# Refining a minibinder against an Alkalibacillus response regulatory domain

The starting design is a 63-residue minibinder that lays two helices against a response regulatory domain-containing protein from Alkalibacillus. The target sequence used here may be just one domain of that protein.

Target: MGKLKAVVIDDESGVSLLMKELLTQDGFEVFTFANAIEAFKVVENEHIDIFFVDYLLPGMRGDHFIQEIREQGHKSPVILMTGLSKMQVKESSESTYQDVLEKPFSIKDVMDLIEQHVRKPQHHNV

Starting design: SNLSDEELLRKAARVLARVERELRADGRYSPEEVERIIRRLIEYVAGGGDAARRLRAEVRRLQ

Structure prediction before any mutation:
């Protein structure tokens, strides 16, 4: 319908801006936040096609953010951004995320996640 | 989605050049802080060594 929409939640300004510029260049309308509270205001009023959420946010872990938006009925893919391995996140997370973007990450890593989860998804309802 | 290594380098450089301009325009960061942030992001995206040096050179060419 219109532009695809992405949310990025990360309190590191450089990473947040890098993601914003990269996704904007790939055609997304991008909303960036340093904290979960600000993000909830947007999520309530916008359809979001993909979320990139820092696993360790000040005041709230990213997996708690996922739980909240799922309870609100959001089904779009959520990618956790973290310095932990995928196995470590799986062992400690209680929420339903779709994938992990391990820090540090390349441009290719982000582009591959977009292709997999937004442009050519597997049609999972997890 | 099958960008060559050179195309990925150029894309990363364009992205990082815009990030640098935005950080400088922000006004909250000294020039030294911006340089540190950009250097860290280059290493973040490209890793170390020759890849980082090539990416940094390309970012500066775009300024």

Helix 1 of the binder supplies most of the interface. Near its beginning, L8 rests on target K108, and K11 lies against target I107 and M111. Further along, binder V15 meets target E21 and L22, while binder R18, V19, E22 and L23 gather around target L17 and E21. This puts the negative charge of binder E22 close to that of target E21.

On helix 2, binder L41 covers target G14, and V45 touches target L18 and I107. Binder Y44 sits against target V15 and the loop formed by target K103, P104 and F105.

Every structure and outcome here is computed, and none has been confirmed by experiment. Each mutant is made from the current lead, the best design so far, and compared with it.

## Mutant 1: Y44L

With Y44L, on helix 2, the modelled interaction stays about the same, so the starting design remains the current lead. Leucine keeps the tyrosine's packing against target K103, P104 and F105, and its backbone forms a hydrogen bond with that of F105. It lets go of target V15, which binder L41 picks up. A sizeable aliphatic side chain can apparently stand in for the ring.

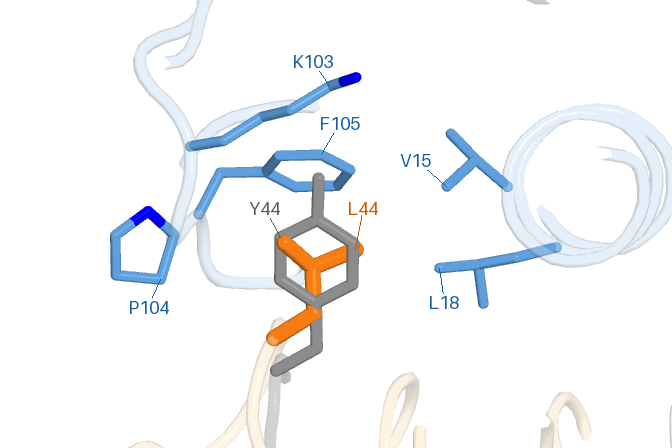
Y44L beside target V15, L18, K103, P104 and F105, with the old side chain in gray, the new one in orange and target residues in blue. These views use one predicted model apiece and draw its polar contacts as dashes; the text counts only contacts that most of the models share.

## Mutant 2: K11E

K11E reverses a charge on helix 1, and the modelled interaction gets much weaker. The lysine lies on target I107 and M111, presumably through its long hydrocarbon stem. The mutant cannot be placed reliably, so its contacts are unknown. One plausible reading is that the shorter glutamate brings a charge too close to a nonpolar patch. The edit is dropped.

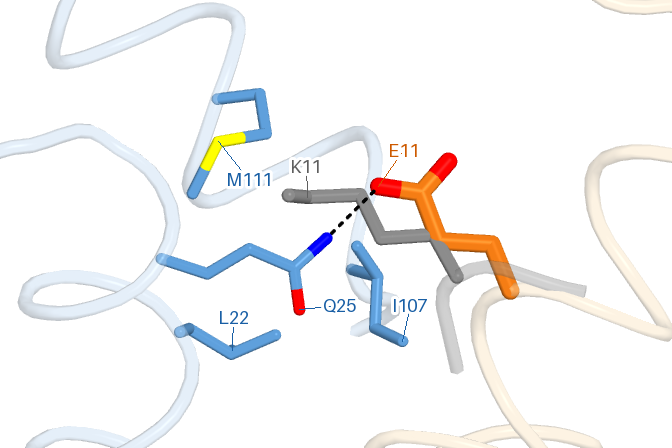
K11E with target L22, Q25, I107 and M111.

## Mutant 3: L9F

The modelled interaction gets stronger with L9F, and this mutant becomes the current lead. Neither leucine nor phenylalanine makes a lasting contact with the target from this helix 1 position. Elsewhere, the backbone of binder S1 gains a hydrogen bond to target D112, binder K11 reaches target L22, and binder V45 loses target L18. The larger ring may adjust how the binder's helices settle, but any such effect is indirect.

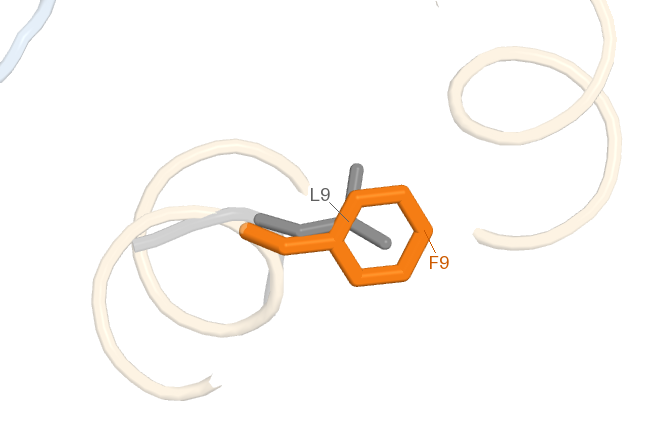
L9F, with no target residue near enough to be drawn.

## Mutant 4: L23K

L23K makes the modelled interaction much weaker and is set aside. The leucine, late in helix 1, rests on target L17. Lysine still reaches L17 and adds a hydrogen bond to target S13. That bond probably cannot repay the cost of drawing a charged group partly out of water where two nonpolar side chains used to meet.

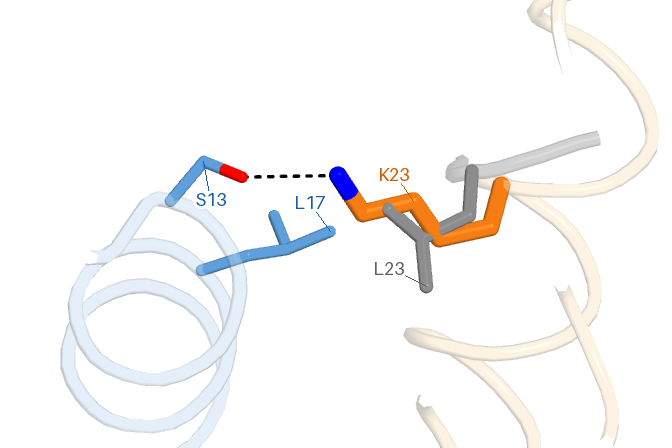
L23K next to target S13 and L17.

## Mutant 5: Y44S

Y44S leaves the modelled interaction weaker, and the tyrosine stays. Serine makes a hydrogen bond to the backbone of target F105, but gives up the ring's packing against target V15, K103, P104 and F105. Since leucine is tolerated here, the likely problem is the loss of nonpolar bulk against the target loop.

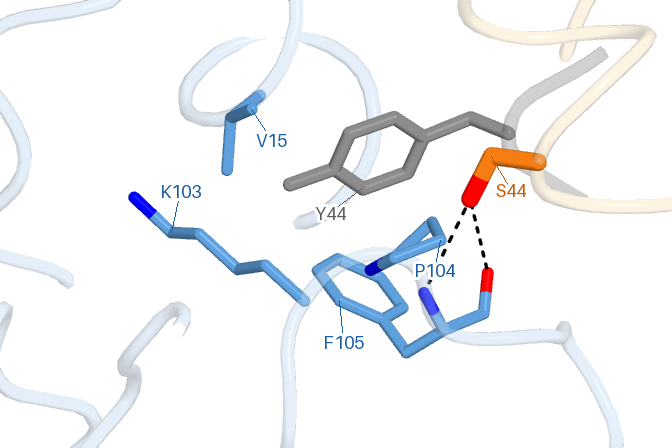
Y44S with target V15, K103, P104 and F105.

## Mutant 6: L8M

The modelled interaction weakens with L8M, so the current lead is unchanged. Early in helix 1, leucine leans on target K108, and methionine extends that contact to target I107. Meanwhile, binder S1 loses its backbone hydrogen bond to target D112. That loss, or the cost of ordering a more flexible side chain, may outweigh the added packing.

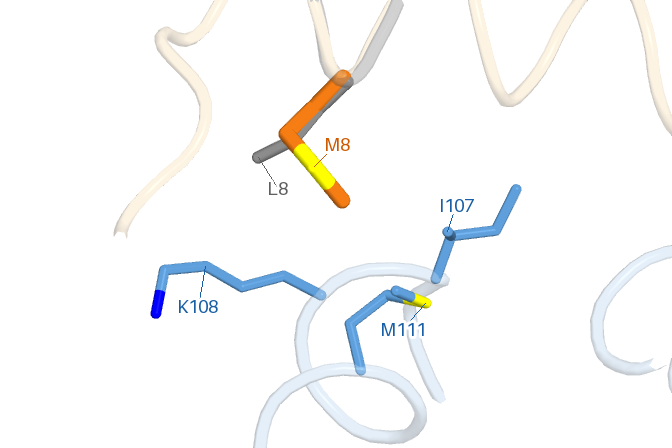
L8M near target I107, K108 and M111.

## Mutant 7: R40E

R40E reverses a charge on helix 2 with little effect on the modelled interaction, and it is not carried forward. Arginine forms a salt bridge with target E12, whereas glutamate finds no consistent partner. The bridge seems to add little in this design, as is common for surface ion pairs whose charges are about equally well served by water.

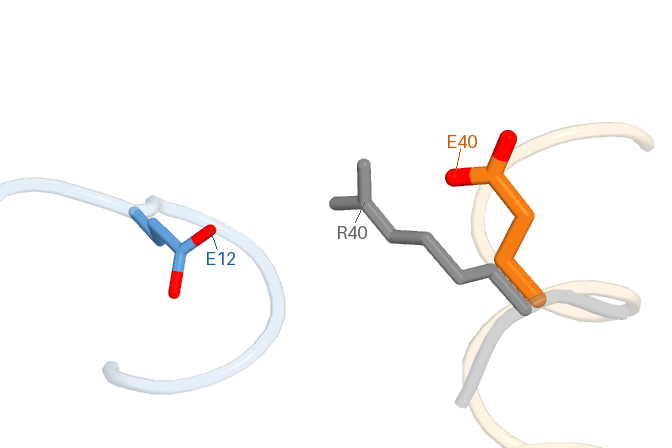
R40E and target E12.

## Mutant 8: I37V

After I37V, the modelled interaction is much weaker, and the edit is discarded. This helix 2 residue only grazes target G14, whether it is isoleucine or valine. The contacts do not explain why removing a single methylene group costs so much.

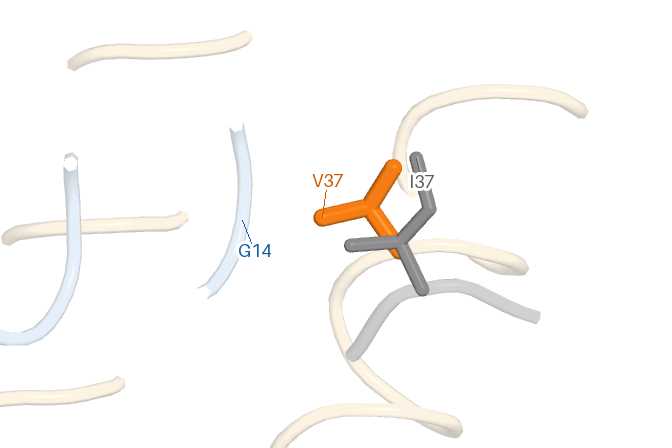
I37V beside target G14.

## Mutant 9: R18L

R18L leaves the modelled interaction about where it was, and the current lead keeps its arginine. From the middle of helix 1, that arginine lies against target E21. Leucine does the same and also touches target Q25. Either the positive charge matters little here, or the added packing makes up for its removal.

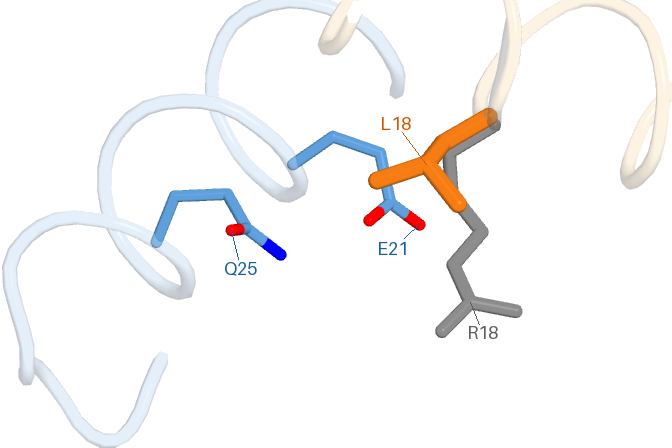
R18L with target E21 and Q25.

## Mutant 10: Y44F

The modelled interaction holds steady with Y44F, which is not adopted. Phenylalanine covers target V15, K103, P104 and F105 just as tyrosine does. The two differ only by the hydroxyl, so this mutant suggests that the useful part of the tyrosine is its nonpolar body.

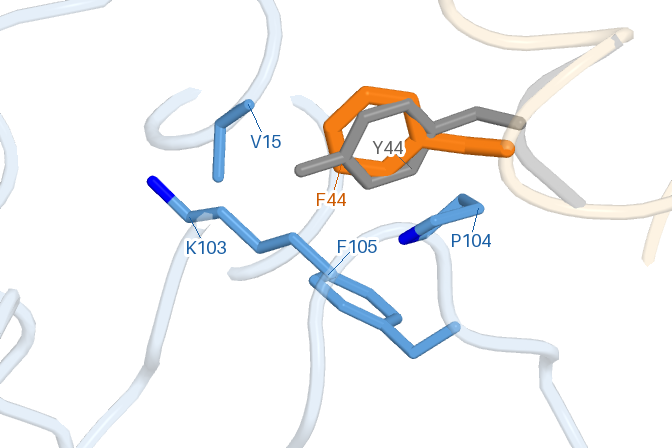
Y44F against target V15, K103, P104 and F105.

## Mutant 11: E22G

E22G gives a weaker modelled interaction, so the glutamate stays on helix 1. Glycine removes the negative charge near target E21, which ought to help, but it also removes the side chain's packing on target L17. Glycine is a poor helix former as well. Lost packing and a looser helix could each outweigh the relief from repulsion, and this mutant cannot separate them.

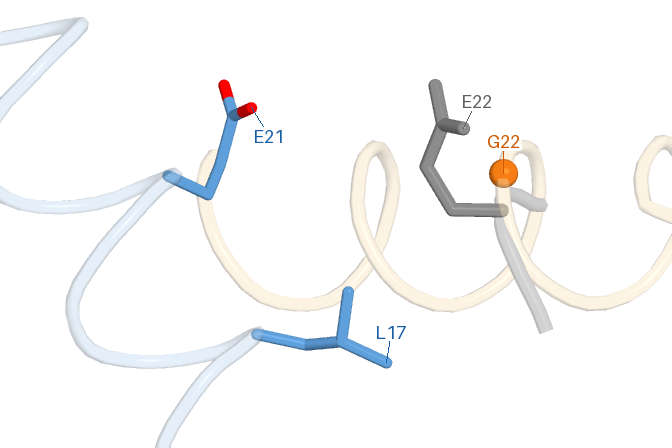
E22G near target L17 and E21.

## Mutant 12: Y44A

With Y44A, the modelled interaction gets far weaker, and the edit is rejected. Alanine reaches only target P104, giving up target V15, K103 and F105. Binder R40 also loses its salt bridge to target E12, though R40E suggests that this alone matters little. Missing bulk is the likelier cause. Serine may suffer less than alanine because its hydrogen bond to the loop offers some compensation.

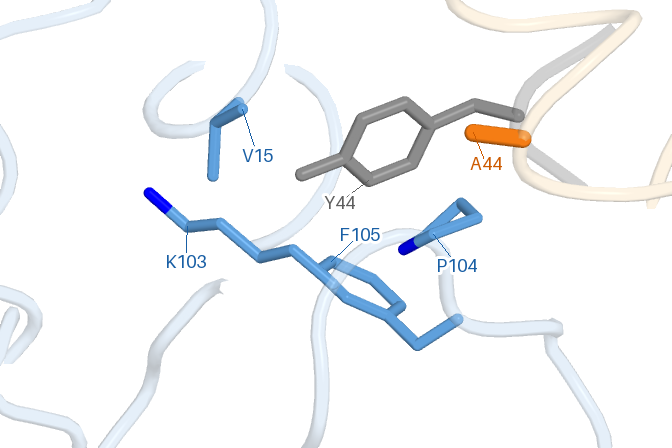
Y44A beside target V15, K103, P104 and F105.

## Mutant 13: K11L

K11L strengthens the modelled interaction, and the current lead becomes L9F+K11L. Before the edit, the lysine touches target L22 and M111. Leucine keeps both and adds target Q25 and I107. This largely hydrophobic patch probably prefers a branched side chain with no charge to bury, a reading that also fits the poor result with glutamate.

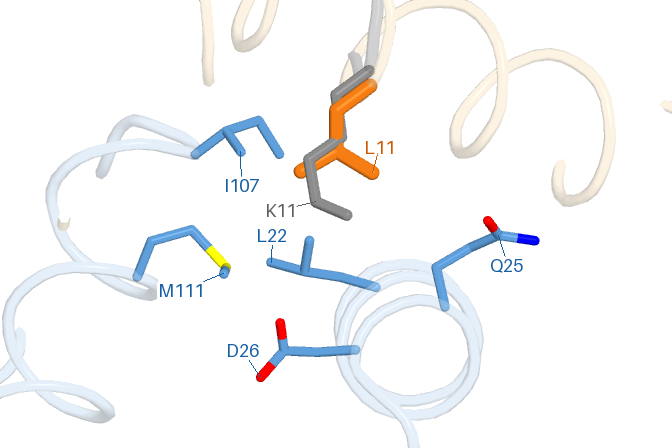
K11L among target L22, Q25, D26, I107 and M111.

## Mutant 14: I37E

With I37E, the modelled interaction gets stronger, making L9F+K11L+I37E the current lead. Glutamate, like isoleucine, only brushes target G14. The differences appear further along helix 2, where binder V45 trades target I107 for L18, and binder L41 loses its own contact with target L18. The helix may be settling differently, but the contacts at position 37 do not explain why glutamate helps and valine hurts.

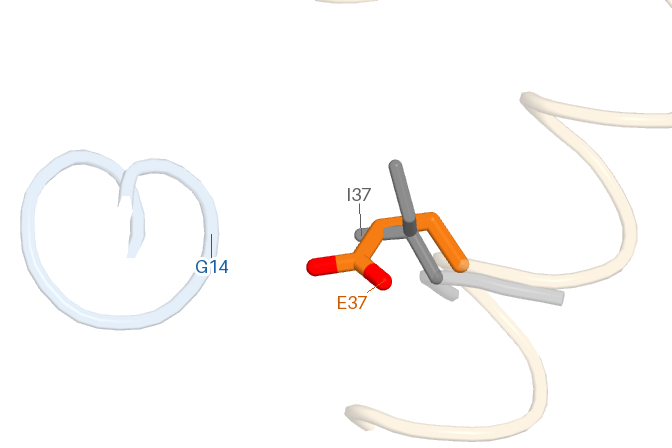
I37E next to target G14.

## Mutant 15: R40V

R40V weakens the modelled interaction and is not kept. In the current lead, the arginine lightly touches target G14 and V15. Valine has no lasting contact with the target, although binder V45 regains target I107. Glutamate at position 40 also lost contact, yet at no clear cost, so valine's lower helix propensity may be responsible. The comparison is loose, because the two edits were made on different leads.

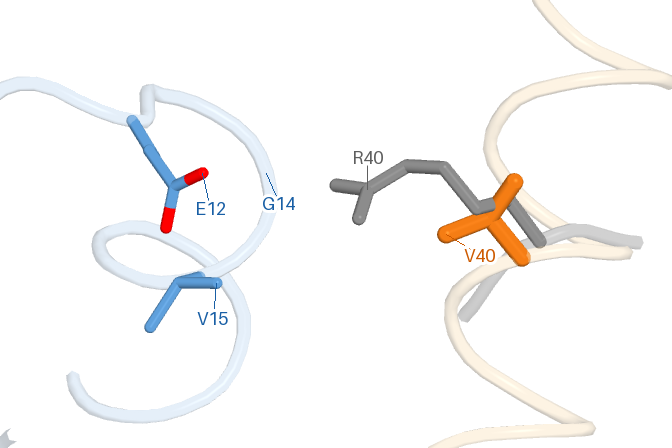
R40V with target E12, G14 and V15.

## Mutant 16: L8V

L8V makes no appreciable difference to the modelled interaction, and leucine is retained. Valine preserves the contact with target K108, while binder V45 picks up target I107. Taken with L8M, this suggests that a compact, branched side chain is enough at position 8 and that longer reach brings no benefit.

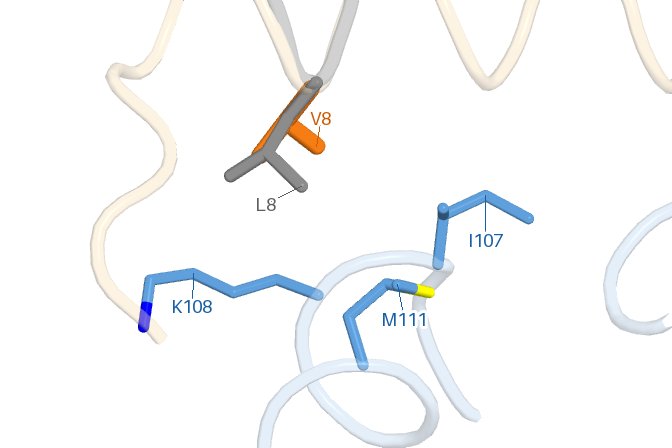
L8V beside target I107, K108 and M111.

## Mutant 17: L16M

The modelled interaction is essentially unchanged by L16M, so the current lead stands. On helix 1, leucine only skims target L18, whereas methionine settles against it. Binder V45 gains target I107 as binder A12 loses it. The packing seems to be redistributed without a net gain.

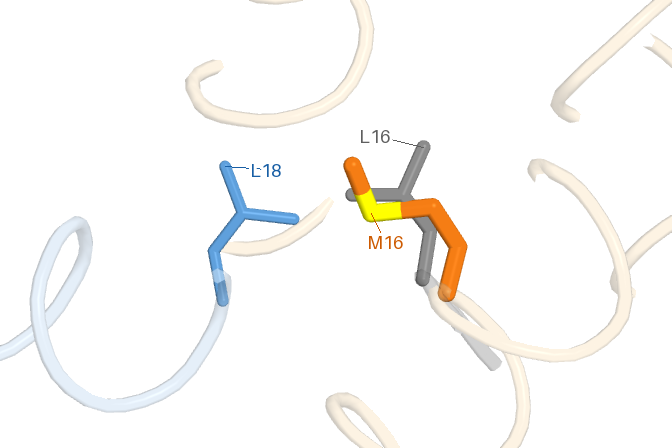
L16M and target L18.

## Mutant 18: L3F

L3F leaves the modelled interaction much the same and is not taken up. This residue lies in the binder's N-terminal loop, where either side chain rests on target M111. With phenylalanine present, binder S1 no longer packs against that methionine, so the larger ring may simply take over surface that was already covered.

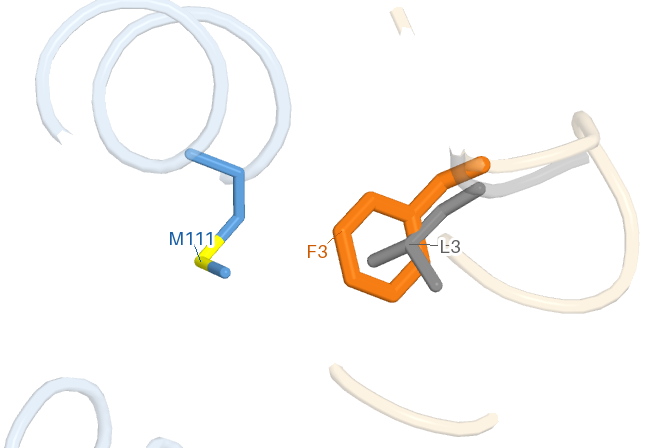
L3F against target M111.

## Mutant 19: L23I

With L23I, the modelled interaction gets neither clearly stronger nor weaker, and the current lead keeps leucine. Both isomers lie against target L17, and binder S1 loses its packing on target M111 at no evident cost. Set beside L23K, this suggests that nonpolar character matters more at position 23 than the exact branching.

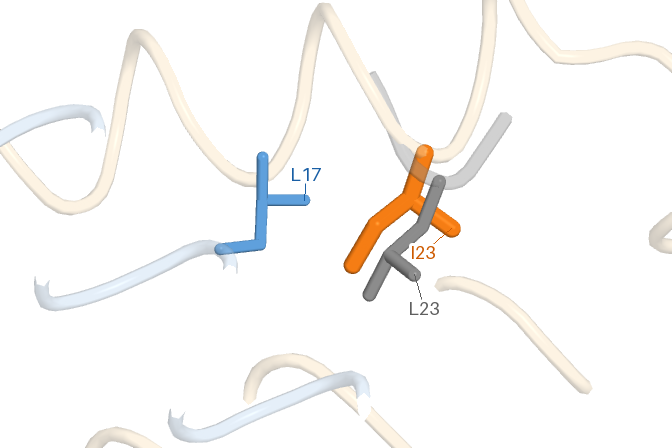
L23I beside target L17.

## The final design

The best design of the run is L9F+K11L+I37E. Its modelled interaction is much stronger than that of the starting design, and its interface is predicted with confidence.

Final sequence: SNLSDEELFRLAARVLARVERELRADGRYSPEEVEREIRRLIEYVAGGGDAARRLRAEVRRLQ

At the binder's N-terminus, S1 forms hydrogen bonds to target D112 and joins L3 against target M111. Helix 1 runs from target K108 and I107, across L22 and E21, to L17, with binder R18 now forming a salt bridge to E21. Helix 2 places L41 on target G14, V45 on target L18, and Y44 against target V15 and the neighboring loop.

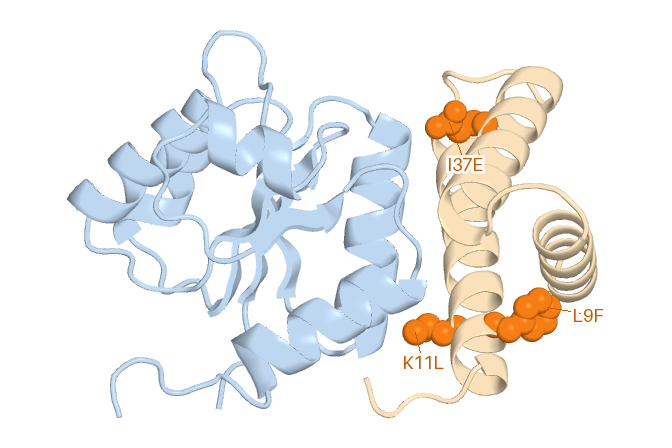
The whole final complex, with the target in pale blue, the binder in pale orange and the side chains changed by L9F+K11L+I37E as orange spheres.

## What this target wants from a binder

The predictions favor nonpolar packing at three main sites. Binder position 11 does best with leucine against target L22, I107 and M111. Position 23 suits leucine or isoleucine against target L17. Position 44 needs a large hydrophobic side chain against target K103, P104 and F105, with tyrosine, phenylalanine and leucine serving about equally. Binder A12, V15, V19, L41 and V45 fill out the interface, although no mutant tests them.

Around these sites, the predictions favor leucine or valine at binder position 8, and they prefer glutamate to glycine at position 22 despite the nearby like charge. Phenylalanine at 9 and glutamate at 37 both help with little or no direct contact, so their benefit may be particular to this scaffold. Charge pairing appears secondary, since R18L and R40E each leave the modelled interaction about the same in the lead on which they are tried.

The edits to avoid, by these predictions, are those that put glutamate at binder position 11 or lysine at 23, shrink 44 to serine or alanine, or introduce methionine at 8, glycine at 22, or valine at 37 or 40. At positions 23 and 44, the predictions consistently favor keeping a substantial nonpolar side chain over exchanging it for a polar one that gains a hydrogen bond.